The target is a Bacteroidota protein containing a class 1 helix-hairpin-helix DNA-binding motif, and the sequence used here may be just one of its domains. Its partner is a 70-residue minibinder.

Target sequence: MLDNKEIIRQINLYAAVLELKGENEFRIRSYNNAVFSLERLEEPLFGKSLAELEKMPGIGKAIAAKIDEANREGMFHQLREALENFPPGVIDMLGIEGLGTKKVRILWQELGIEDTEQLLQACENNQIAELKGFGKKTQENIRQALLFRQASANKLHCDEAEVLAAQLEQYLRQTYPGIQLST

Starting binder: SRPLRVQILRVNPYLNVFVQGRPQTINLERVARALGGDPALTTAAIERMIDRFIAEAEEEDEREERRRRQ

Co-folded model of the target and the binder:
Amino acid sequence: MLDNKEIIRQINLYAAVLELKGENEFRIRSYNNAVFSLERLEEPLFGKSLAELEKMPGIGKAIAAKIDEANREGMFHQLREALENFPPGVIDMLGIEGLGTKKVRILWQELGIEDTEQLLQACENNQIAELKGFGKKTQENIRQALLFRQASANKLHCDEAEVLAAQLEQYLRQTYPGIQLST
Amino acid sequence: SRPLRVQILRVNPYLNVFVQGRPQTINLERVARALGGDPALTTAAIERMIDRFIAEAEEEDEREERRRRQ
Repeated sequence: MLDNKEIIRQINLYAAVLELKGENEFRIRSYNNAVFSLERLEEPLFGKSLAELEKMPGIGKAIAAKIDEANREGMFHQLREALENFPPGVIDMLGIEGLGTKKVRILWQELGIEDTEQLLQACENNQIAELKGFGKKTQENIRQALLFRQASANKLHCDEAEVLAAQLEQYLRQTYPGIQLST
Repeated sequence: SRPLRVQILRVNPYLNVFVQGRPQTINLERVARALGGDPALTTAAIERMIDRFIAEAEEEDEREERRRRQ
């Protein structure tokens, strides 16, 4: 069962991918409008039928279909395909403070930066400060955010998904002995 | 009084935690960053967040039960 926040996150991420690819601005706006409506919704999206979703203000048929699929499958297939076929390092850059979709697109399209490692190297070589809309302060902020994230990821051993899952499962089963847990 | 049901679905960098069907999301990257990347502290913080989600779900169940009796 997905909560409204996860559905909204998926729609936002998909809209960001569309923007990175240079898709039609009106199409992207329809997703942003849907997010605005969904953020103000005070009832669960889970359990709503496709017909109910289509009747919601700000929700068109295409977005309703995506929400319906996310409720059934955990993620709508267009997002899954986009994440599987898009440079994952470019998507990762969206998580850096101070980098919106437009800035990430510039870094990717104009400098060919496809991951945070390349971005850090470009910052070290003063290549980002030369771009329109960036400047030296923005470059230094990006550099510091990247170094912090890199140190944090290294300490977590960024491929520790199975270790964390095992630790959480062990903790929860020990702490709540009747728990019905699925991971 | 119902069994405690927890479901965890990871979609990096997010951990989606459902407690009695009530969903919560943890941004693993932000938690790690706030704790300087320390794995033990980060795991402990996530455990505390899930404990809080469970307590909140139990509190909401108690409020619903009181409303039904009134």

The site centers on the target's C-terminal helix and strand. In the starting model, binder residues Leu4, Val6 and Ile8 run alongside the target strand, making backbone hydrogen bonds to Gln180 and Ser182. The binder's second helix lies against target Leu164, Leu168, Tyr171 and Leu172, while its first reaches Arg149 and Leu156.

All structures and binding outcomes here are computational estimates, and none has been measured. Each trial applies swaps to the binder that ranks best so far, the working design.

## Trial 1: positions 12 and 30

Asn12Pro + Arg30Ala ranks better, and both swaps enter the working design. Neither old residue holds a steady contact, and Pro12 makes none either, but Ala30 settles against target Asp92. The binder shifts, bringing its Tyr14, Leu28 and Val31 onto target Glu117, Leu156 and Pro88, respectively. A small residue at 30 may let the first helix sit closer, although the proline could also contribute.

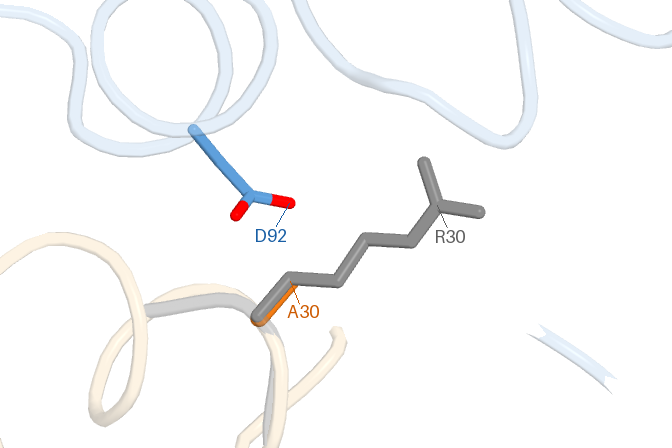
Arg30Ala near target Asp92, with the old binder laid onto the new pose; in close-ups, old side chains are gray, new ones orange and target residues blue. The close-ups each come from a single predicted structure, whose polar contacts are dashed; the text follows the consensus of the predictions, so the two can differ.

## Trial 2: positions 6, 30, 34 and 45

Val6Ala + Ala30Leu + Ala34Arg + Ala45Gly is computed to be strongly unfavorable. The variant cannot be placed reliably, so only the old contacts offer clues. Binder Val6 covers target Ile179 and Leu181, which alanine would do poorly. The swaps at 30 and 34 add bulk near the target, and glycine tends to loosen a helix. Any of these could be responsible.

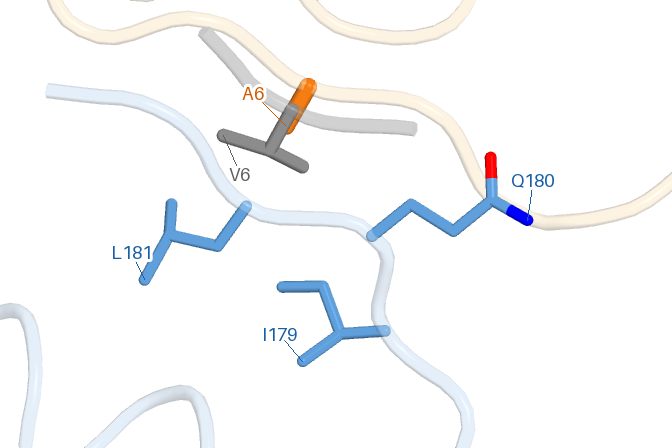
Val6Ala beside target Ile179, Gln180 and Leu181, with the variant laid onto the earlier pose.

## Trial 3: positions 4 and 43

Leu4Ile + Thr43Pro ranks far worse, and its binding mode is uncertain. In the working design, Leu4 rests on target Tyr176 and Ile179, while Thr43 touches target Leu164 and hydrogen-bonds to Gln167. Proline probably distorts the binder's second helix, though isoleucine's branching near the backbone may also fit poorly.

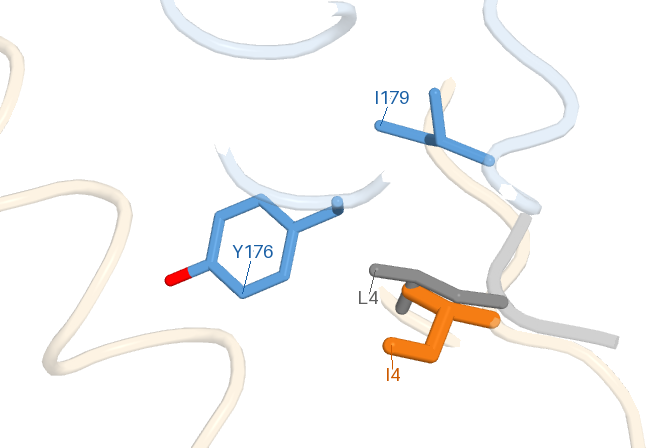
Leu4Ile near target Tyr176 and Ile179, with the variant laid onto the earlier pose.

## Trial 4: positions 4 and 51

With Leu4Met + Asp51Asn, the modelled interaction gets weaker. Binder Met4 keeps the backbone bond to target Gln180 but loses leucine's contacts with Tyr176 and Ile179. Asn51 still hydrogen-bonds to target Tyr171 and Tyr176, as aspartate does. The clearer local loss is at position 4, suggesting that leucine's shape matters, but removing the charge at 51 may cost something too.

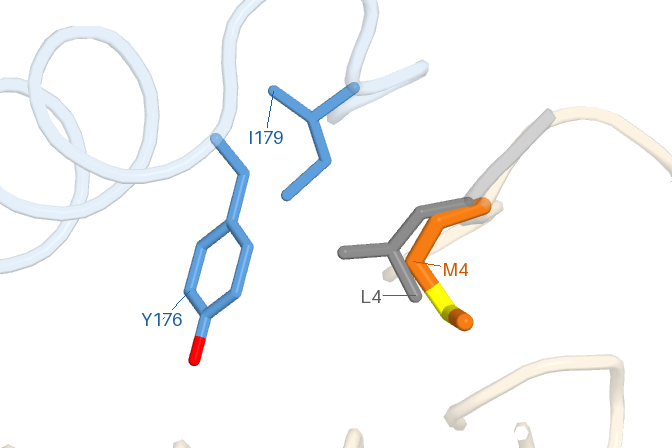
Leu4Met alongside target Tyr176 and Ile179.

## Trial 5: positions 5 and 8

Arg5Leu + Ile8Gln is predicted to weaken binding sharply, and no trustworthy complex emerges. Before the swaps, binder Arg5 leans on target Gln180 and Ile8 on Leu181. Putting a polar amide against that hydrophobic surface is a plausible cause, though its effect cannot be separated from losing the arginine.

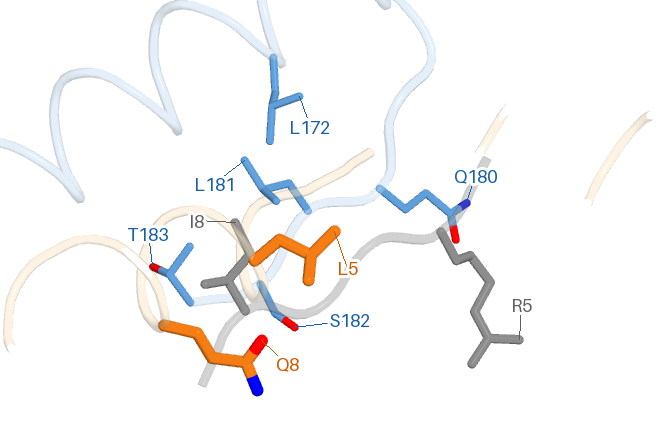
Ile8Gln and Arg5Leu with target Leu172 and Gln180 through Thr183, with the variant laid onto the earlier pose.

## Trial 6: positions 10 and 41

Arg10Ser + Leu41Val leaves the ranking essentially unchanged, and the working design stays as it is. Binder Arg10 only grazes target Ala161 and Glu162, and Leu41 only grazes Met75 and Arg80. The shorter replacements keep faint contact with Ala161 and Arg80, so there is apparently little here to lose.

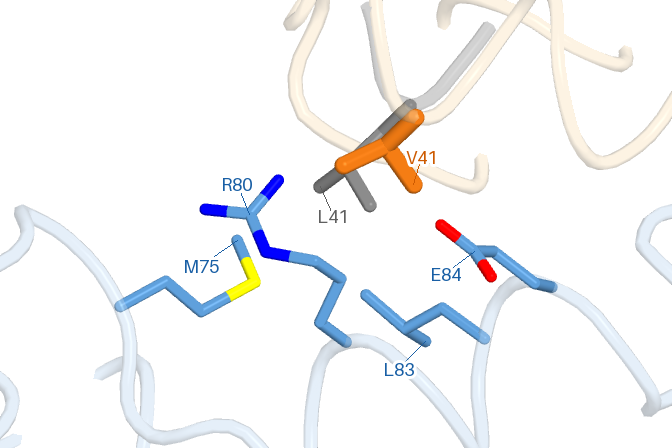
Leu41Val near target Met75, Arg80, Leu83 and Glu84.

## Trial 7: positions 10, 35, 39 and 47

Arg10Met + Leu35His + Pro39Arg + Glu47Lys is predicted to strengthen binding greatly, and all four swaps are kept. Binder Met10 lies against target Ala161 and Leu164, a nonpolar patch that suits its flexible, uncharged chain. His35 retains leucine's contact with target Leu83 and adds Met75. Arg39 forms a salt bridge with target Glu160, where proline had no steady partner, and Lys47 rests on Tyr171 just as glutamate did.

Elsewhere, binder Glu29 gains a hydrogen bond to the backbone of target Leu156, while Thr43 releases Gln167. The new hydrophobic and charge contacts probably help, but no single swap can take the credit.

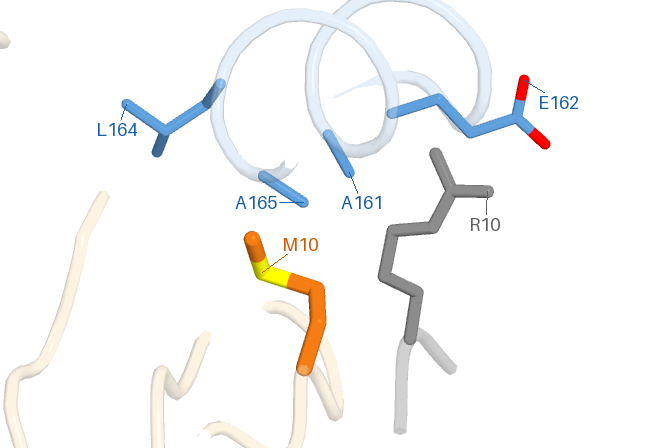
Arg10Met among target Ala161, Glu162, Leu164 and Ala165.

## Trial 8: positions 8 and 52

The modelled interaction gets much weaker with Ile8Val + Arg52Leu. Binder Val8 keeps the backbone bond to target Ser182 but no longer reaches Leu181. Leu52 cannot make arginine's hydrogen bonds to target Asn85 and the Glu84 backbone. The binder moves, and its Ala30 leaves target Pro88 and Asp92. Both swaps remove contacts, so either could drive the decline.

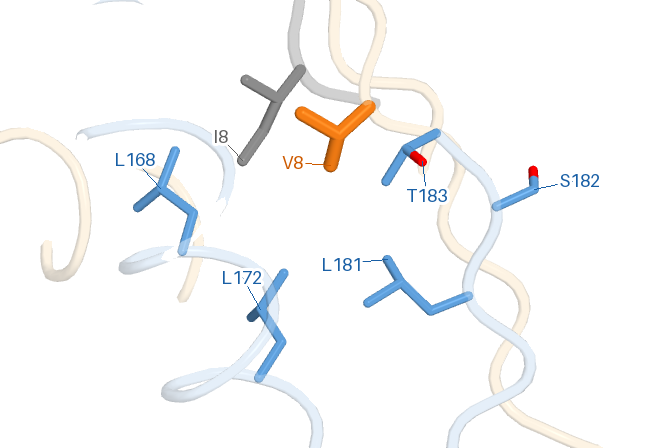
Ile8Val with target Leu168, Leu172, Leu181, Ser182 and Thr183.

## Trial 9: positions 8 and 58

Ile8Leu + Glu58Arg is computed to be favorable and becomes the working design. Binder Leu8 preserves the contacts with target Leu181 and Ser182 and also reaches Leu172. Arg58 just brushes target Tyr176, where glutamate had no lasting contact. The gain comes despite binder His35 leaving target Leu83 and Arg52 leaving Asn85. Together with the glutamine and valine variants, this suggests that position 8 needs a hydrophobic chain with enough reach, although none of these swaps is tested alone.

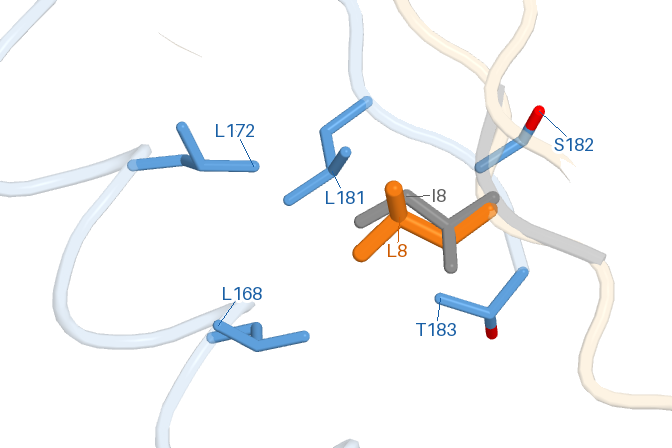
Ile8Leu with target Leu168, Leu172, Leu181, Ser182 and Thr183.

## Trial 10: positions 12 and 14

Pro12Lys + Tyr14Trp ranks far below the working design. Binder Lys12 meets target His157, whereas proline skims Leu156 and Ala161. Trp14 loses tyrosine's hydrogen bonds to target Asp115 and Glu117 and finds no steady replacement. The pose shifts, also breaking the bond from binder Asn27 to Asp115. Tyrosine's hydroxyl may anchor this acidic patch, and proline may help by stiffening its loop.

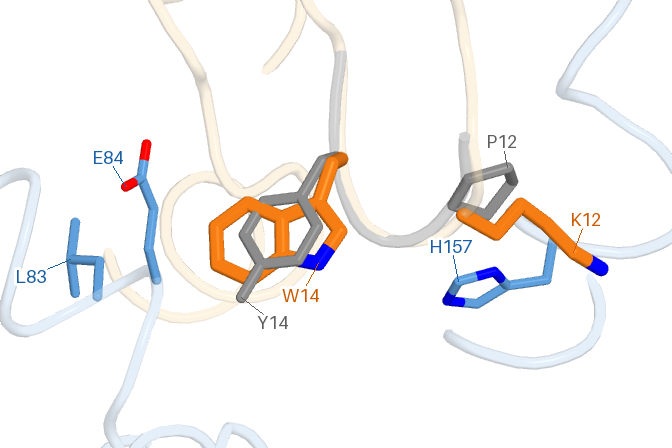
Pro12Lys and Tyr14Trp with target Leu83, Glu84 and His157, with the old binder laid onto the new pose.

## Trial 11: positions 6, 14, 47 and 50

Val6Leu + Tyr14Met + Lys47Arg + Ile50Phe is predicted to weaken binding. Binder Leu6 keeps target Ile179 and its backbone bonds but loses Leu181. Met14, lacking a hydroxyl, gives up the hydrogen bonds to the acidic patch. Arg47 and Phe50 retain their predecessors' partners, yet binder Leu8 loses target Leu172 and Met10 loses Leu164. The larger residues at 6 and 50 may be crowding their neighbors out.

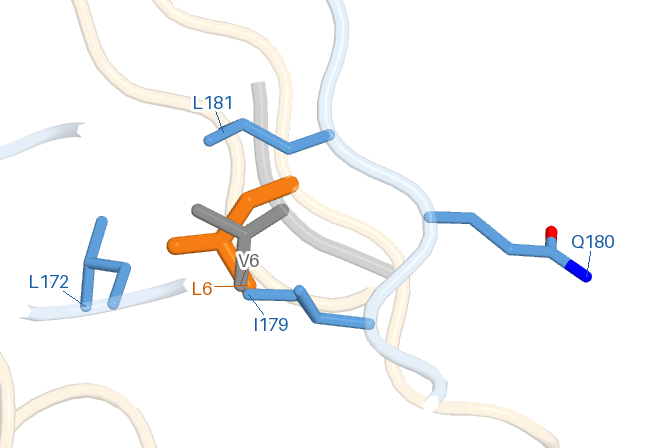
Val6Leu beside target Leu172, Ile179, Gln180 and Leu181.

## Trial 12: positions 15, 33, 54 and 58

Leu15Tyr + Arg33Ser + Ile54Met + Arg58Met is computed to be highly unfavorable, with no dependable placement on the target. Binder Arg33 normally forms a salt bridge with target Asp92, despite lying close to the like-charged Arg149, and serine cannot supply that pairing. The swaps also alter Ile54, which rests on target Tyr176, and two marginal contacts, so the cause remains open.

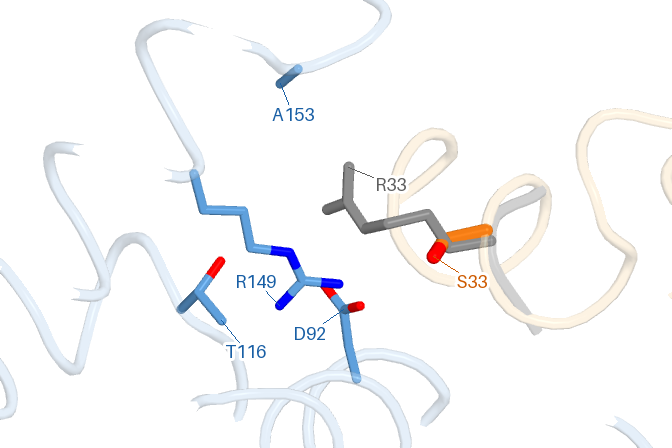
Arg33Ser near target Asp92, Thr116, Arg149 and Ala153, with the variant laid onto the earlier pose.

## Trial 13: positions 5, 7, 50 and 54

For Arg5Leu + Gln7Asn + Ile50Trp + Ile54Val, the ranking is much worse. The local contacts hardly explain this: binder residues 5, 50 and 54 keep their partners, and Asn7 even gains a hydrogen bond to target Ser182. However, binder Leu8 loses target Leu172, and Met10 and Leu28 both lose Leu164. This resembles the Phe50 variant, hinting that an aromatic ring at 50 props the interface open.

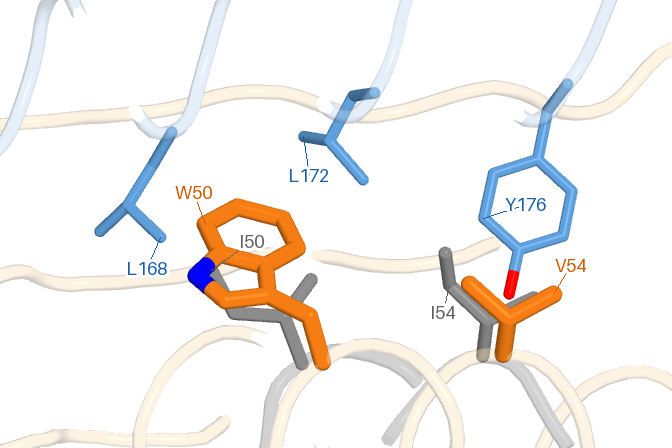
Ile50Trp and Ile54Val against target Leu168, Leu172 and Tyr176.

## Trial 14: positions 35 and 39

His35Glu + Arg39Tyr makes the modelled interaction far weaker. Binder Glu35 loses histidine's contact with target Met75, a poor partner for a carboxylate. Tyr39 trades the salt bridge with target Glu160 for a hydrogen bond to Gln167. The binder shifts, and its Tyr14 and Asn27 lose their bonds to target Asp115, so the original pair may help hold its orientation.

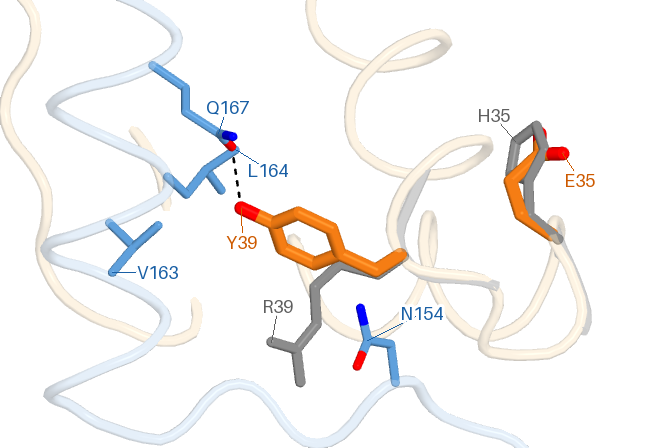
Arg39Tyr and His35Glu with target Asn154, Val163, Leu164 and Gln167, with the old binder laid onto the new pose.

## Trial 15: positions 10, 27, 30 and 51

A large predicted loss of binding follows Met10Ile + Asn27Ile + Ala30Trp + Asp51Trp. Binder Ile10 loses target Ala161, and Ile27 exchanges the hydrogen bond to Asp115 for contact with Pro88. Trp30 reaches target Leu13 and Ile91 as well as Asp92, but Trp51 forfeits the hydrogen bonds to Tyr171 and Tyr176. The pose moves, and the added hydrophobic contact apparently cannot repay the lost polar anchors.

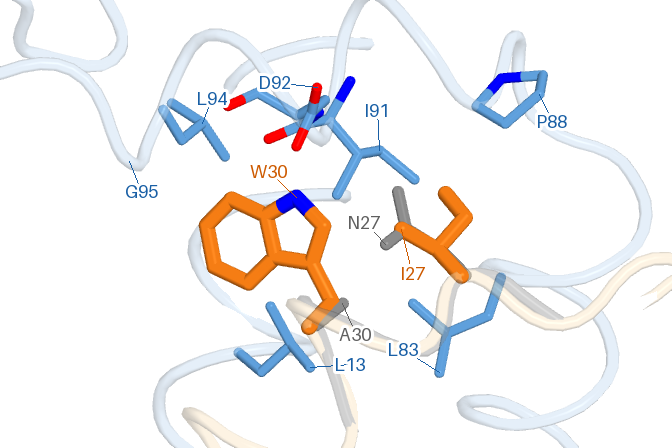
Ala30Trp and Asn27Ile with target residues including Leu13, Pro88, Ile91 and Asp92, with the old binder laid onto the new pose.

## What the target wants

The best design comes from trial 9 and carries Ile8Leu + Arg10Met + Asn12Pro + Arg30Ala + Leu35His + Pro39Arg + Glu47Lys + Glu58Arg. It ranks far above the start, and its interface is predicted with confidence.

Final binder: SRPLRVQLLMVPPYLNVFVQGRPQTINLEAVARAHGGDRALTTAAIKRMIDRFIAEAREEDEREERRRRQ

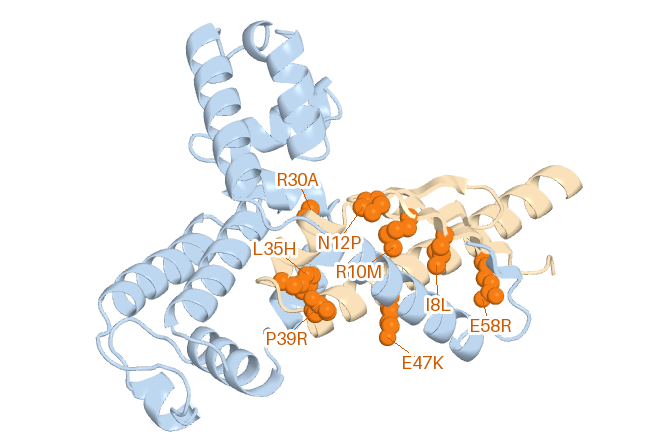
The whole final complex, with the target pale blue, the binder pale orange and side chains that differ from the start as orange spheres.

Because the swaps come in groups, preferences at single positions are inferences. The predictions favor a binder strand paired with target Gln180 and Ser182, with Leu4, Val6 and Leu8 covering the nearby hydrophobic surface. Binder Met10, Leu28, Ile46 and Ile50 extend that cover along the target helix from Ala161 to Leu172, and a small Ala30 fits against target Pro88 and Asp92.

Around this core, they favor well-matched polar groups: binder Tyr14 and Asn27 for target Asp115, Arg33 for Asp92, Arg39 for Glu160, and Asp51 for Tyr171 and Tyr176. They argue against short or polar side chains at binder positions 6 and 8, extra bulk at 6, 30 or 50, proline at 43, and trading these polar anchors for hydrophobic residues.